Target, a DUF1918 domain-containing protein from Catellatospora: MTAPRNEPLWFVADGSRVVLGSEVRLDDGPGVYGVVVGVDPGHGMPVVEVRTGPQAGQVRRLWPGRIPGLRAAA

Starting antibody Fv: VH: EVQLVQSGAEVKKPGDSLKISCKGSGYNIADYYTGWVRQKPGKGLEWMGIIRPGLSVKRYSPSSLGQVSISVDKSISTAYLQWSSLKASDTAMYYCARSIDPGGYTVSGIPYEYWGQGTLVTVSS VL: QSVLTQPPSVSAAPGQKVTISCSGSNSNIGDNYVSWYQQLPETAPKLLIYEDDERPSGIPDRFSGSKSGTSATLGITGLQTGDEADYYCGTTGSNLLDLVFGTGTKVTVL

A model of the two together, with the target as the first chain:
């Protein structure tokens, strides 16, 4: 049995609070968003799976300061 | 206690459809990554894909993409691996496995903590 | 295409130490966590080591993991006949969330 971990929390470029499962805007272009799917161990960065746009399916390590904000509600 | 129990062995012919199951107990299947791993006779482990319903994650290895379908029925805590048309080269042992804890665990090189007992699929004409 | 290369076999007498290498690249082993799995004959794999060097509860400390550069190593000290098994490393494939297993190493106890 592996040890449990604390829930991660980040503050992104616009000051929004982001956690596992958050939908975030990406600076790829309008309407491009991703979902926070985990943590990268190096600097504790969010790992984001791109959900839309030409790069959909890409999984990225992103500095929180490079994430513009939460996906806007519809 | 965490357990993964897989459906029984299958003997099939090329062209047959098949859906094998992996029932997880002792945890909420939506909150973990579940992977599928195959092992052809006398060969090593080959990762096929991963699913996490709570985050809408479903991914396939290059060799599995378009060849099989991975799904979860959360209401009965069961993951599935499904073929529409089996080939003789699909003969293998198939394992399901669950990732480590559901928290903010690291996703680079995901470790699989619990494993099902395996489902042997034999495809021969 | 990432291949994690392991020696096909290693062997030693009971009580001795064996090491198993797992060779890859910066983009897999170098940048990502490595796990190790034991597969006893006719059984499912079992997690031995995660996050390069952590042991799950119930794994004895004679199993150890380490990583240097683009290579990871599993060490087994105090070798026992029950350690006779196949051992696989695993790490990130083409993308994060994707996985690749090593080619596997058979440990034989002489």
């Amino acid at each position: 049995m592996t040890a449990p971990r604390n829930e991660p929390l980040w503050f992104v470029a616009d000051g929004s609070r982001v956690v596992l499962g958050s939908e975030v805007r990406l600076d790829d272009g309008p309407g491009v968003y991703g979902v926070v799917v985990g943590v990268d161990p190096g600097h504790g960065m969010p790992v984001v799976e791109v959900r839309t746009g030409p790069q959909a399916g890409q999984v990225r390590r992103l500095w929180p300061g490079r994430i513009p904000g939460l996906r806007a509600a519809a | 206690e965490v357990q993964l129990v897989q459906s029984g062995a299958e003997v099939k012919k090329p062209g047959d459809s098949l859906k094998i199951s992996c029932k997880g107990s002792g945890y909420n299947i939506a909150d973990y990554y579940t992977g599928w791993v195959r092992q052809k006779p006398g060969k090593g482990l080959e990762w096929m894909g991963i699913i996490r319903p709570g985050l809408s994650v479903k991914r396939y290895s290059p060799s599995s993409l378009g060849q099989v379908s991975i799904s979860v029925d959360k209401s009965i805590s069961t993951a599935y691996l499904q073929w529409s048309s089996l080939k003789a080269s699909d003969t293998a042992m198939y394992y399901c496995a669950r990732s480590i804890d559901p928290g903010g665990y690291t996703v680079s090189g995901i470790p699989y903590e619990y494993w099902g007992q395996g489902t042997l699929v034999t495809v021969s004409s | 295409q990432s291949v994690l290369t392991q020696p096909p076999s290693v062997s030693a007498a009971p009580g001795q130490k064996v090491t198993i290498s797992c060779s890859g690249s910066n983009s897999n082993i170098g940048d990502n966590y490595v796990s190790w799995y034991q597969q006893l004959p006719e059984t499912a794999p079992k997690l031995l080591i995660y996050e390069d060097d952590e042991r799950p509860s119930g794994i004895p400390d004679r199993f150890s993991g380490s990583k240097s550069g683009t290579s990871a190593t599993l060490g087994i000290t105090g070798l026992q006949t029950g350690d006779e098994a196949d051992y696989y490393c695993g790490t990130t494939g083409s993308n994060l969330l994707d996985l690749v297993f090593g080619t596997g190493t058979k440990v034989t106890v002489l």

Binder residues are marked HC (heavy chain) or LC (light chain), and unmarked residues belong to the target. Numbering is sequential along each chain. All structures are computed, and each outcome is a predicted shift in binding, with nothing measured.

The site spans the target's N-terminal loop, a neighbouring strand surface and the loop at P41. The strands offer nonpolar V37, V47 and V59 alongside charged E49, R51 and R61. In the starting model, CDR-H1, CDR-H2 and CDR-L3 meet these strands, CDR-L1 reaches P41 and R61, and CDR-L2 lies by the N-terminus. CDR-H3 touches all three regions.

The starting Fv is the first parent sequence. A mutant that scores above the parent sequence replaces it.

## Mutant 1: HC Y33D + HC Y105L + LC E51G

HC Y33 hydrogen-bonds to the backbone of target V37, HC Y105 grazes R5, G38 and V39, and LC E51 forms a salt bridge with R5. With aspartate, leucine and glycine in their places, the mutant scores far below the parent sequence and is dropped.

No reliable binding geometry emerges. Removing both a hydrogen-bond donor and a charge partner is a plausible cause, but the three effects cannot be separated.

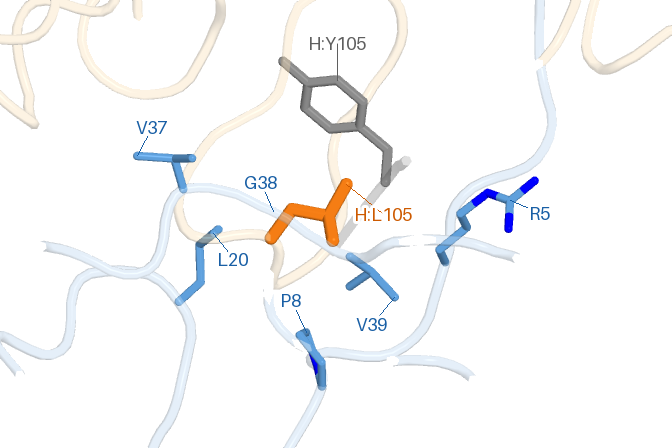
HC Y105L overlaid on the earlier pose near target R5, G38 and V39, with the old side chain gray, the new one orange and target residues blue. Dashes in these pictures mark polar contacts in a single prediction; the description keeps to bonds found in a majority of the models.

## Mutant 2: HC L55V

HC L55, in CDR-H2, rests against target L20 and V37 while its backbone hydrogen-bonds to R51. The predicted effect of valine is strongly negative.

The model cannot place this mutant with confidence. Valine is still nonpolar, but it is shorter and branches next to the backbone, so it may fail to reach the patch that leucine covers.

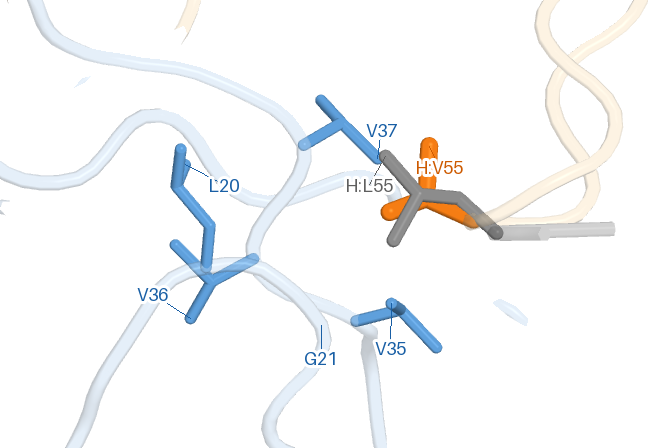
HC L55V beside target L20, G21, V36 and V37.

## Mutant 3: HC T106G

This change removes a CDR-H3 side chain that leans on target P41. The mutant scores above the parent sequence, and HC T106G is carried forward.

HC G106 makes only glancing contact with V39 and P41, so added packing at this position does not explain the gain. Glycine may let the loop bend more freely or bring its backbone closer to the target.

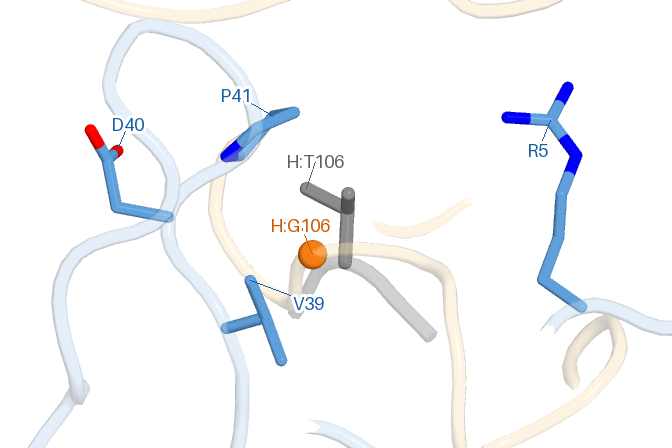
HC T106G with target R5, V39, D40 and P41.

## Mutant 4: HC Y33W + HC Y105W + LC L96G

Two tyrosines become tryptophan: HC Y33, bonded to the target V37 backbone, and HC Y105, now against R5. LC L96, which contacts V47, V59, R60 and R61, becomes glycine. Together they score far below the parent sequence.

The complex is too uncertain to read contacts from. Glycine probably leaves a gap over the strands, and HC W33 lacks the tyrosine hydroxyl, but no single change can be blamed.

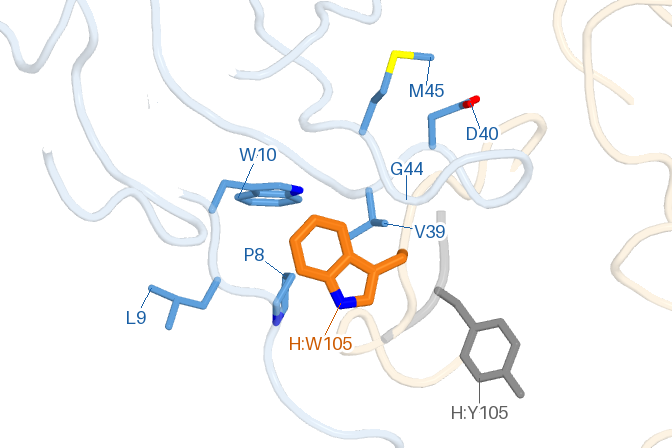
HC Y105W superposed on the earlier pose, with target P8, W10, V39 and M45.

## Mutant 5: HC S56N + HC Y105W + HC P111G

HC S56 hydrogen-bonds through its backbone to target R51, HC Y105 lies against R5, and HC P111 has no consistent target contact. The predicted effect is positive, and all three changes enter the parent sequence.

HC N56 keeps the backbone bond, and HC G111 still has no regular partner. HC W105 spreads across R5, N6, E7, P8 and L20. The larger ring's coverage of the N-terminal loop is an attractive explanation, though the other changes may contribute through loop shape. HC Y105W is also in mutant 4, which suggests that its companions there account for that loss.

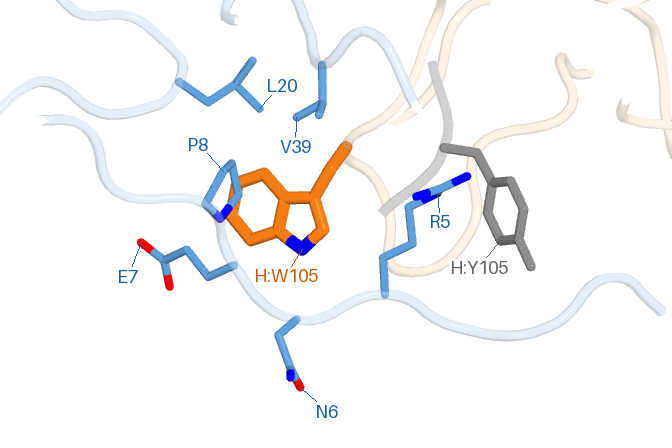
HC Y105W among target R5, N6, E7, P8 and L20, with the old binder laid onto the new pose.

## Mutant 6: LC N95V

LC N95, in CDR-L3, hydrogen-bonds to the backbone of target V59. Valine here scores far below the parent sequence.

LC V95 touches V59, but its side chain cannot hydrogen-bond. The backbone bond between LC L96 and V59 also disappears, as do the contacts of HC R59 with V59 and HC W105 with N6. The asparagine likely holds CDR-L3 in register with the target strand, which nonpolar contact alone does not achieve.

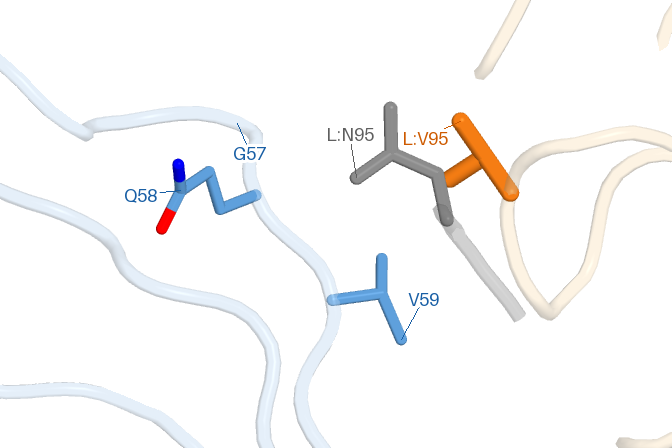
LC N95V next to target G57, Q58 and V59.

## Mutant 7: HC Y33F

Phenylalanine keeps the ring of HC Y33 and omits the hydroxyl that bonds to the target V37 backbone. The predicted effect is large and negative.

HC F33 only brushes V37. Because the hydroxyl is the sole chemical difference, this is good evidence that its hydrogen bond matters to the modelled interface.

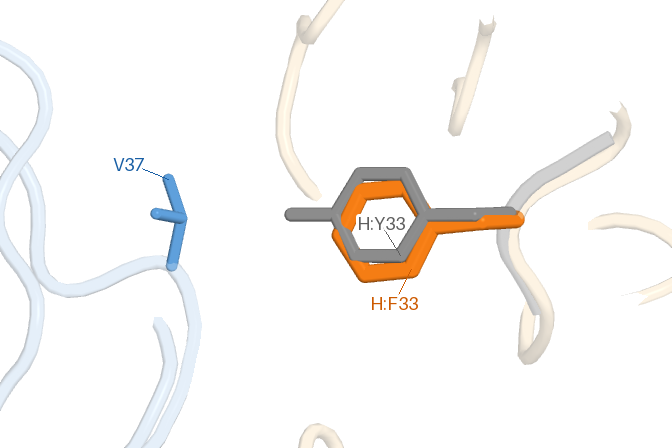
HC Y33F and target V37.

## Mutant 8: HC Y33H

The same tyrosine, with its bond to the target V37 backbone, becomes a smaller, polar ring. This mutant scores far below the parent sequence.

No dependable pose is found. Histidine can donate a hydrogen bond, but it probably cannot do so at the distance and angle of the tyrosine hydroxyl.

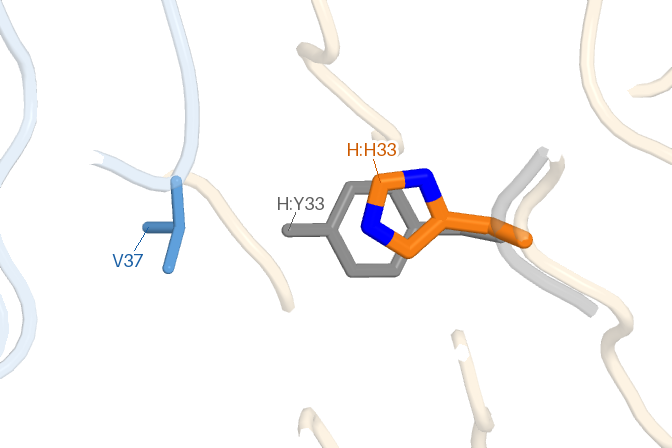
HC Y33H beside target V37.

## Mutant 9: HC Y33R + LC Y33T + LC N95E

HC Y33 and LC N95 bond to the target backbone at V37 and V59 respectively, and LC Y33 sits against P41. Arginine at HC 33, threonine at LC 33 and glutamate at LC 95 have a strongly negative predicted effect.

The binding mode is unresolved. Two of these positions are already sensitive to single changes, so disrupted bonds to the target backbone are a likely cause. LC Y33T cannot be judged separately.

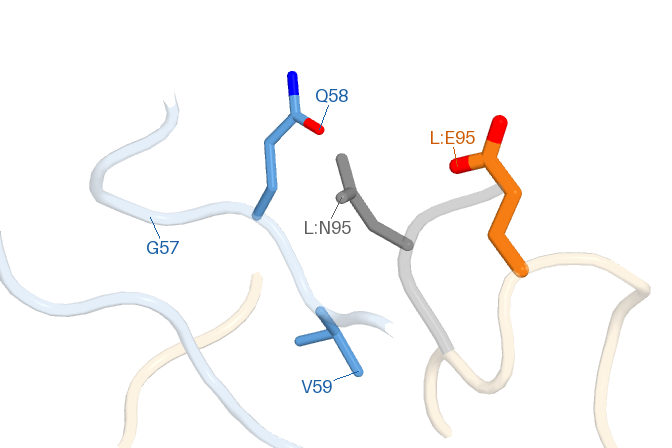
LC N95E near target G57, Q58 and V59.

## Mutant 10: HC L55T

Threonine replaces the leucine that covers target L20 and V37 and bonds through its backbone to R51. The result scores far below the parent sequence.

The model settles on no trustworthy arrangement. Threonine shares valine's short, branched shape and adds a hydroxyl, so it probably suits this nonpolar patch in neither reach nor polarity.

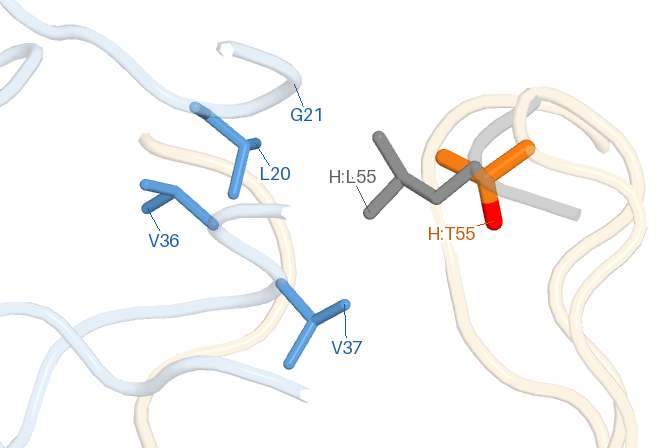
HC L55T overlaid on the earlier pose, with target L20, G21, V36 and V37.

## Mutant 11: HC P102E + HC W105T + HC Y112F

Within CDR-H3, HC P102 touches target P4, HC W105 covers R5 through P8 and L20, and HC Y112 has no persistent partner. The predicted effect is about neutral, and the parent sequence stays.

HC E102 contacts R5 and forms a salt bridge with it, HC T105 makes a backbone-to-backbone hydrogen bond with V39, and HC F112 remains without a steady partner. The new polar contacts may offset the lost ring. In this combination, tryptophan is dispensable.

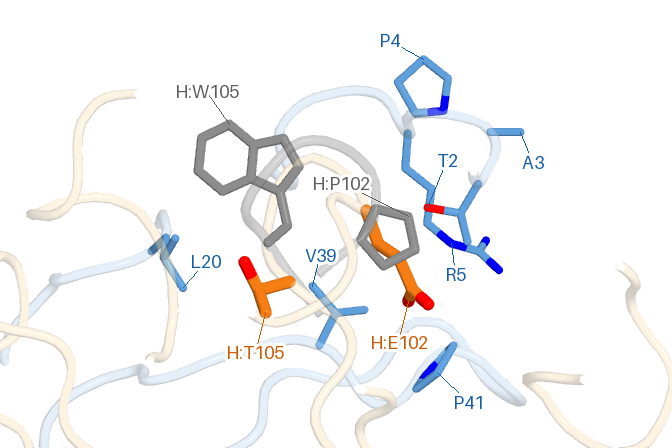
HC W105T + HC P102E with target P4, R5, L20 and V39.

## Mutant 12: HC R59F

HC R59 forms a salt bridge with target E49, hydrogen-bonds to the G57 backbone and lies along V59. With phenylalanine, the design scores far below the parent sequence.

Its placement on the target is uncertain. A phenyl ring could supply nonpolar contact, but it has neither the charge nor the hydrogen-bond donors of arginine, which likely explains the loss.

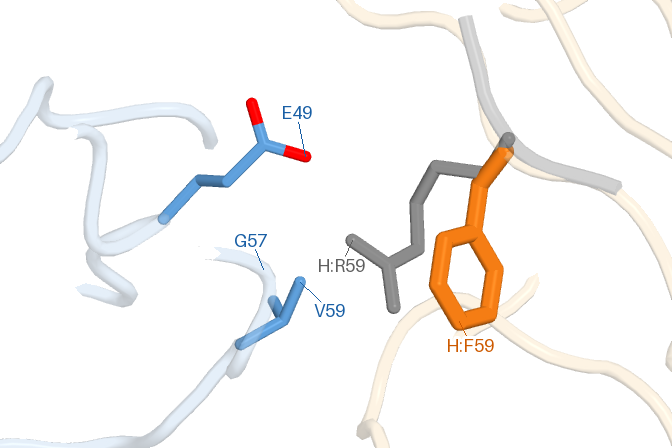
HC R59F superposed on the earlier pose near target E49, G57 and V59.

## Mutant 13: HC L55P

Proline takes the place of HC L55, whose side chain meets target L20 and V37 and whose backbone bonds to R51. The predicted effect is strongly negative.

No convincing complex results. Proline is short and restricts the backbone, so it may distort CDR-H2 as well. Valine, threonine and proline all lack leucine's reach, the simplest shared explanation.

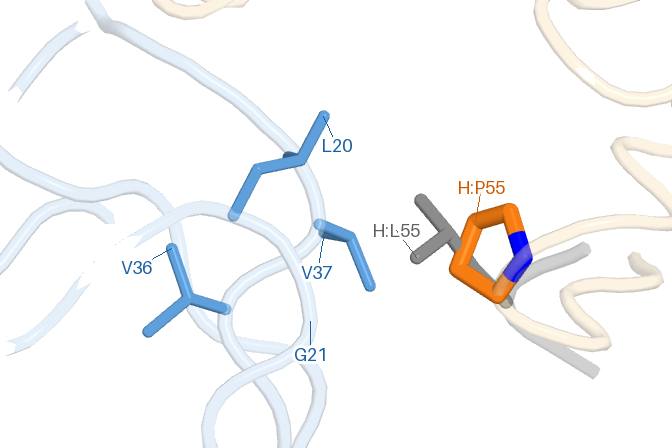
HC L55P laid onto the earlier pose beside target L20, G21, V36 and V37.

## Mutant 14: LC Y33H

LC Y33, in CDR-L1, rests on target P41. With histidine here, the mutant scores above the parent sequence and replaces it.

LC H33 keeps the P41 contact, and LC E51 now touches P41 too. The smaller ring may preserve a favorable aromatic surface against proline while making room for the glutamate.

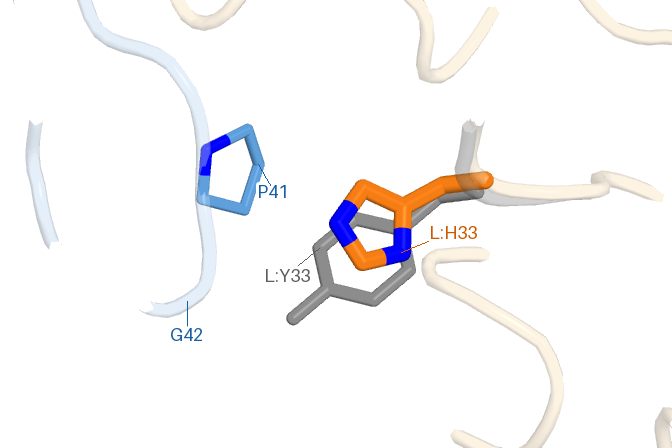
LC Y33H with target P41 and G42.

## Mutant 15: LC E51S

LC E51 pairs with target R5 and contacts P41. Shortening it to an uncharged serine has a negative predicted effect, and the change is not kept.

LC S51 loses the salt bridge and hardly reaches P41. HC P102 also loses P4, and HC E113 loses its hydrogen bonds to T2. The salt bridge may therefore help position the target's N-terminal loop for the heavy chain.

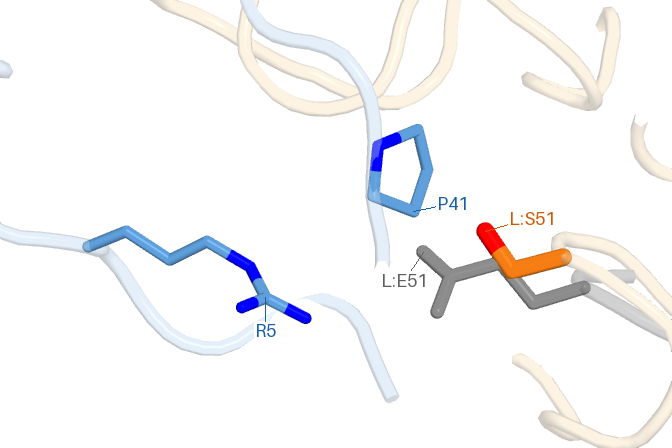
LC E51S near target R5 and P41.

## Mutant 16: HC E113Y

HC E113 sits against target T2 and hydrogen-bonds to both its side chain and its backbone. The tyrosine mutant scores far below the parent sequence.

HC Y113 finds no lasting contact. HC I100 loses T2, LC P56 loses M1, and LC Y50 loses its bond to the A3 backbone. The carboxylate probably anchors the N-terminus by accepting hydrogen bonds in a geometry that a bulky phenol cannot reproduce.

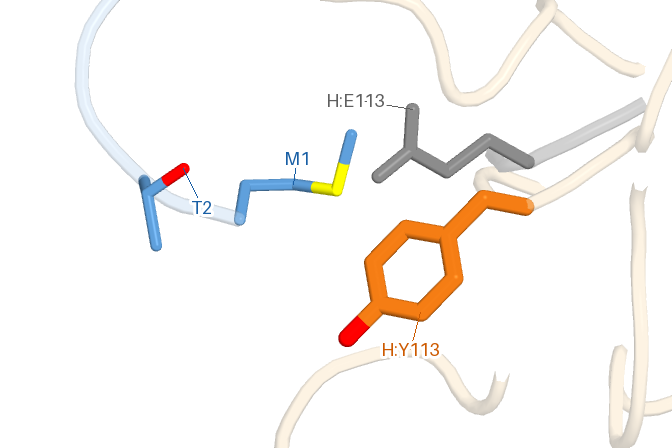
HC E113Y beside target M1 and T2.

## The best design

Mutant 14 is the best overall. It carries HC S56N + HC Y105W + HC T106G + HC P111G + LC Y33H, scores far above the starting Fv in predicted binding, and has a confidently modelled interface.

Final sequence: VH: EVQLVQSGAEVKKPGDSLKISCKGSGYNIADYYTGWVRQKPGKGLEWMGIIRPGLNVKRYSPSSLGQVSISVDKSISTAYLQWSSLKASDTAMYYCARSIDPGGWGVSGIGYEYWGQGTLVTVSS VL: QSVLTQPPSVSAAPGQKVTISCSGSNSNIGDNHVSWYQQLPETAPKLLIYEDDERPSGIPDRFSGSKSGTSATLGITGLQTGDEADYYCGTTGSNLLDLVFGTGTKVTVL

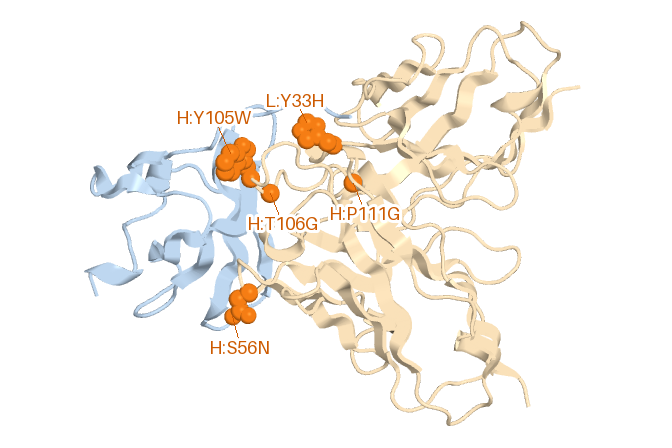
The whole final complex, with the target pale blue, the binder pale orange and side chains that differ from the start as orange spheres.

## What this target wants

Along the strands, the predictions favor precisely placed polar groups: tyrosine at HC 33 for the target V37 backbone, asparagine at LC 95 for the V59 backbone, and arginine at HC 59 for E49 and G57. They also favor leucine's nonpolar reach at HC 55, over L20 and V37. LC L96 covers V47, R60 and R61, though it is never changed alone.

At the N-terminal loop, the models prefer glutamate at both HC 113, facing T2, and LC 51, facing R5. Near P41, smaller residues do better: histidine at LC 33 and glycine at HC 106. In the final model, HC G106 and HC S108 both make backbone-to-backbone hydrogen bonds with V39. HC 105 allows some choice, with tryptophan covering the N-terminal loop and threonine scoring about level when HC P102E + HC Y112F accompany it.

The predictions argue against shortening HC L55, removing the charge at LC 51, or trading the hydrogen-bonding side chains at HC 33, HC 59, HC 113 and LC 95 for ones that offer mainly bulk or nonpolar surface.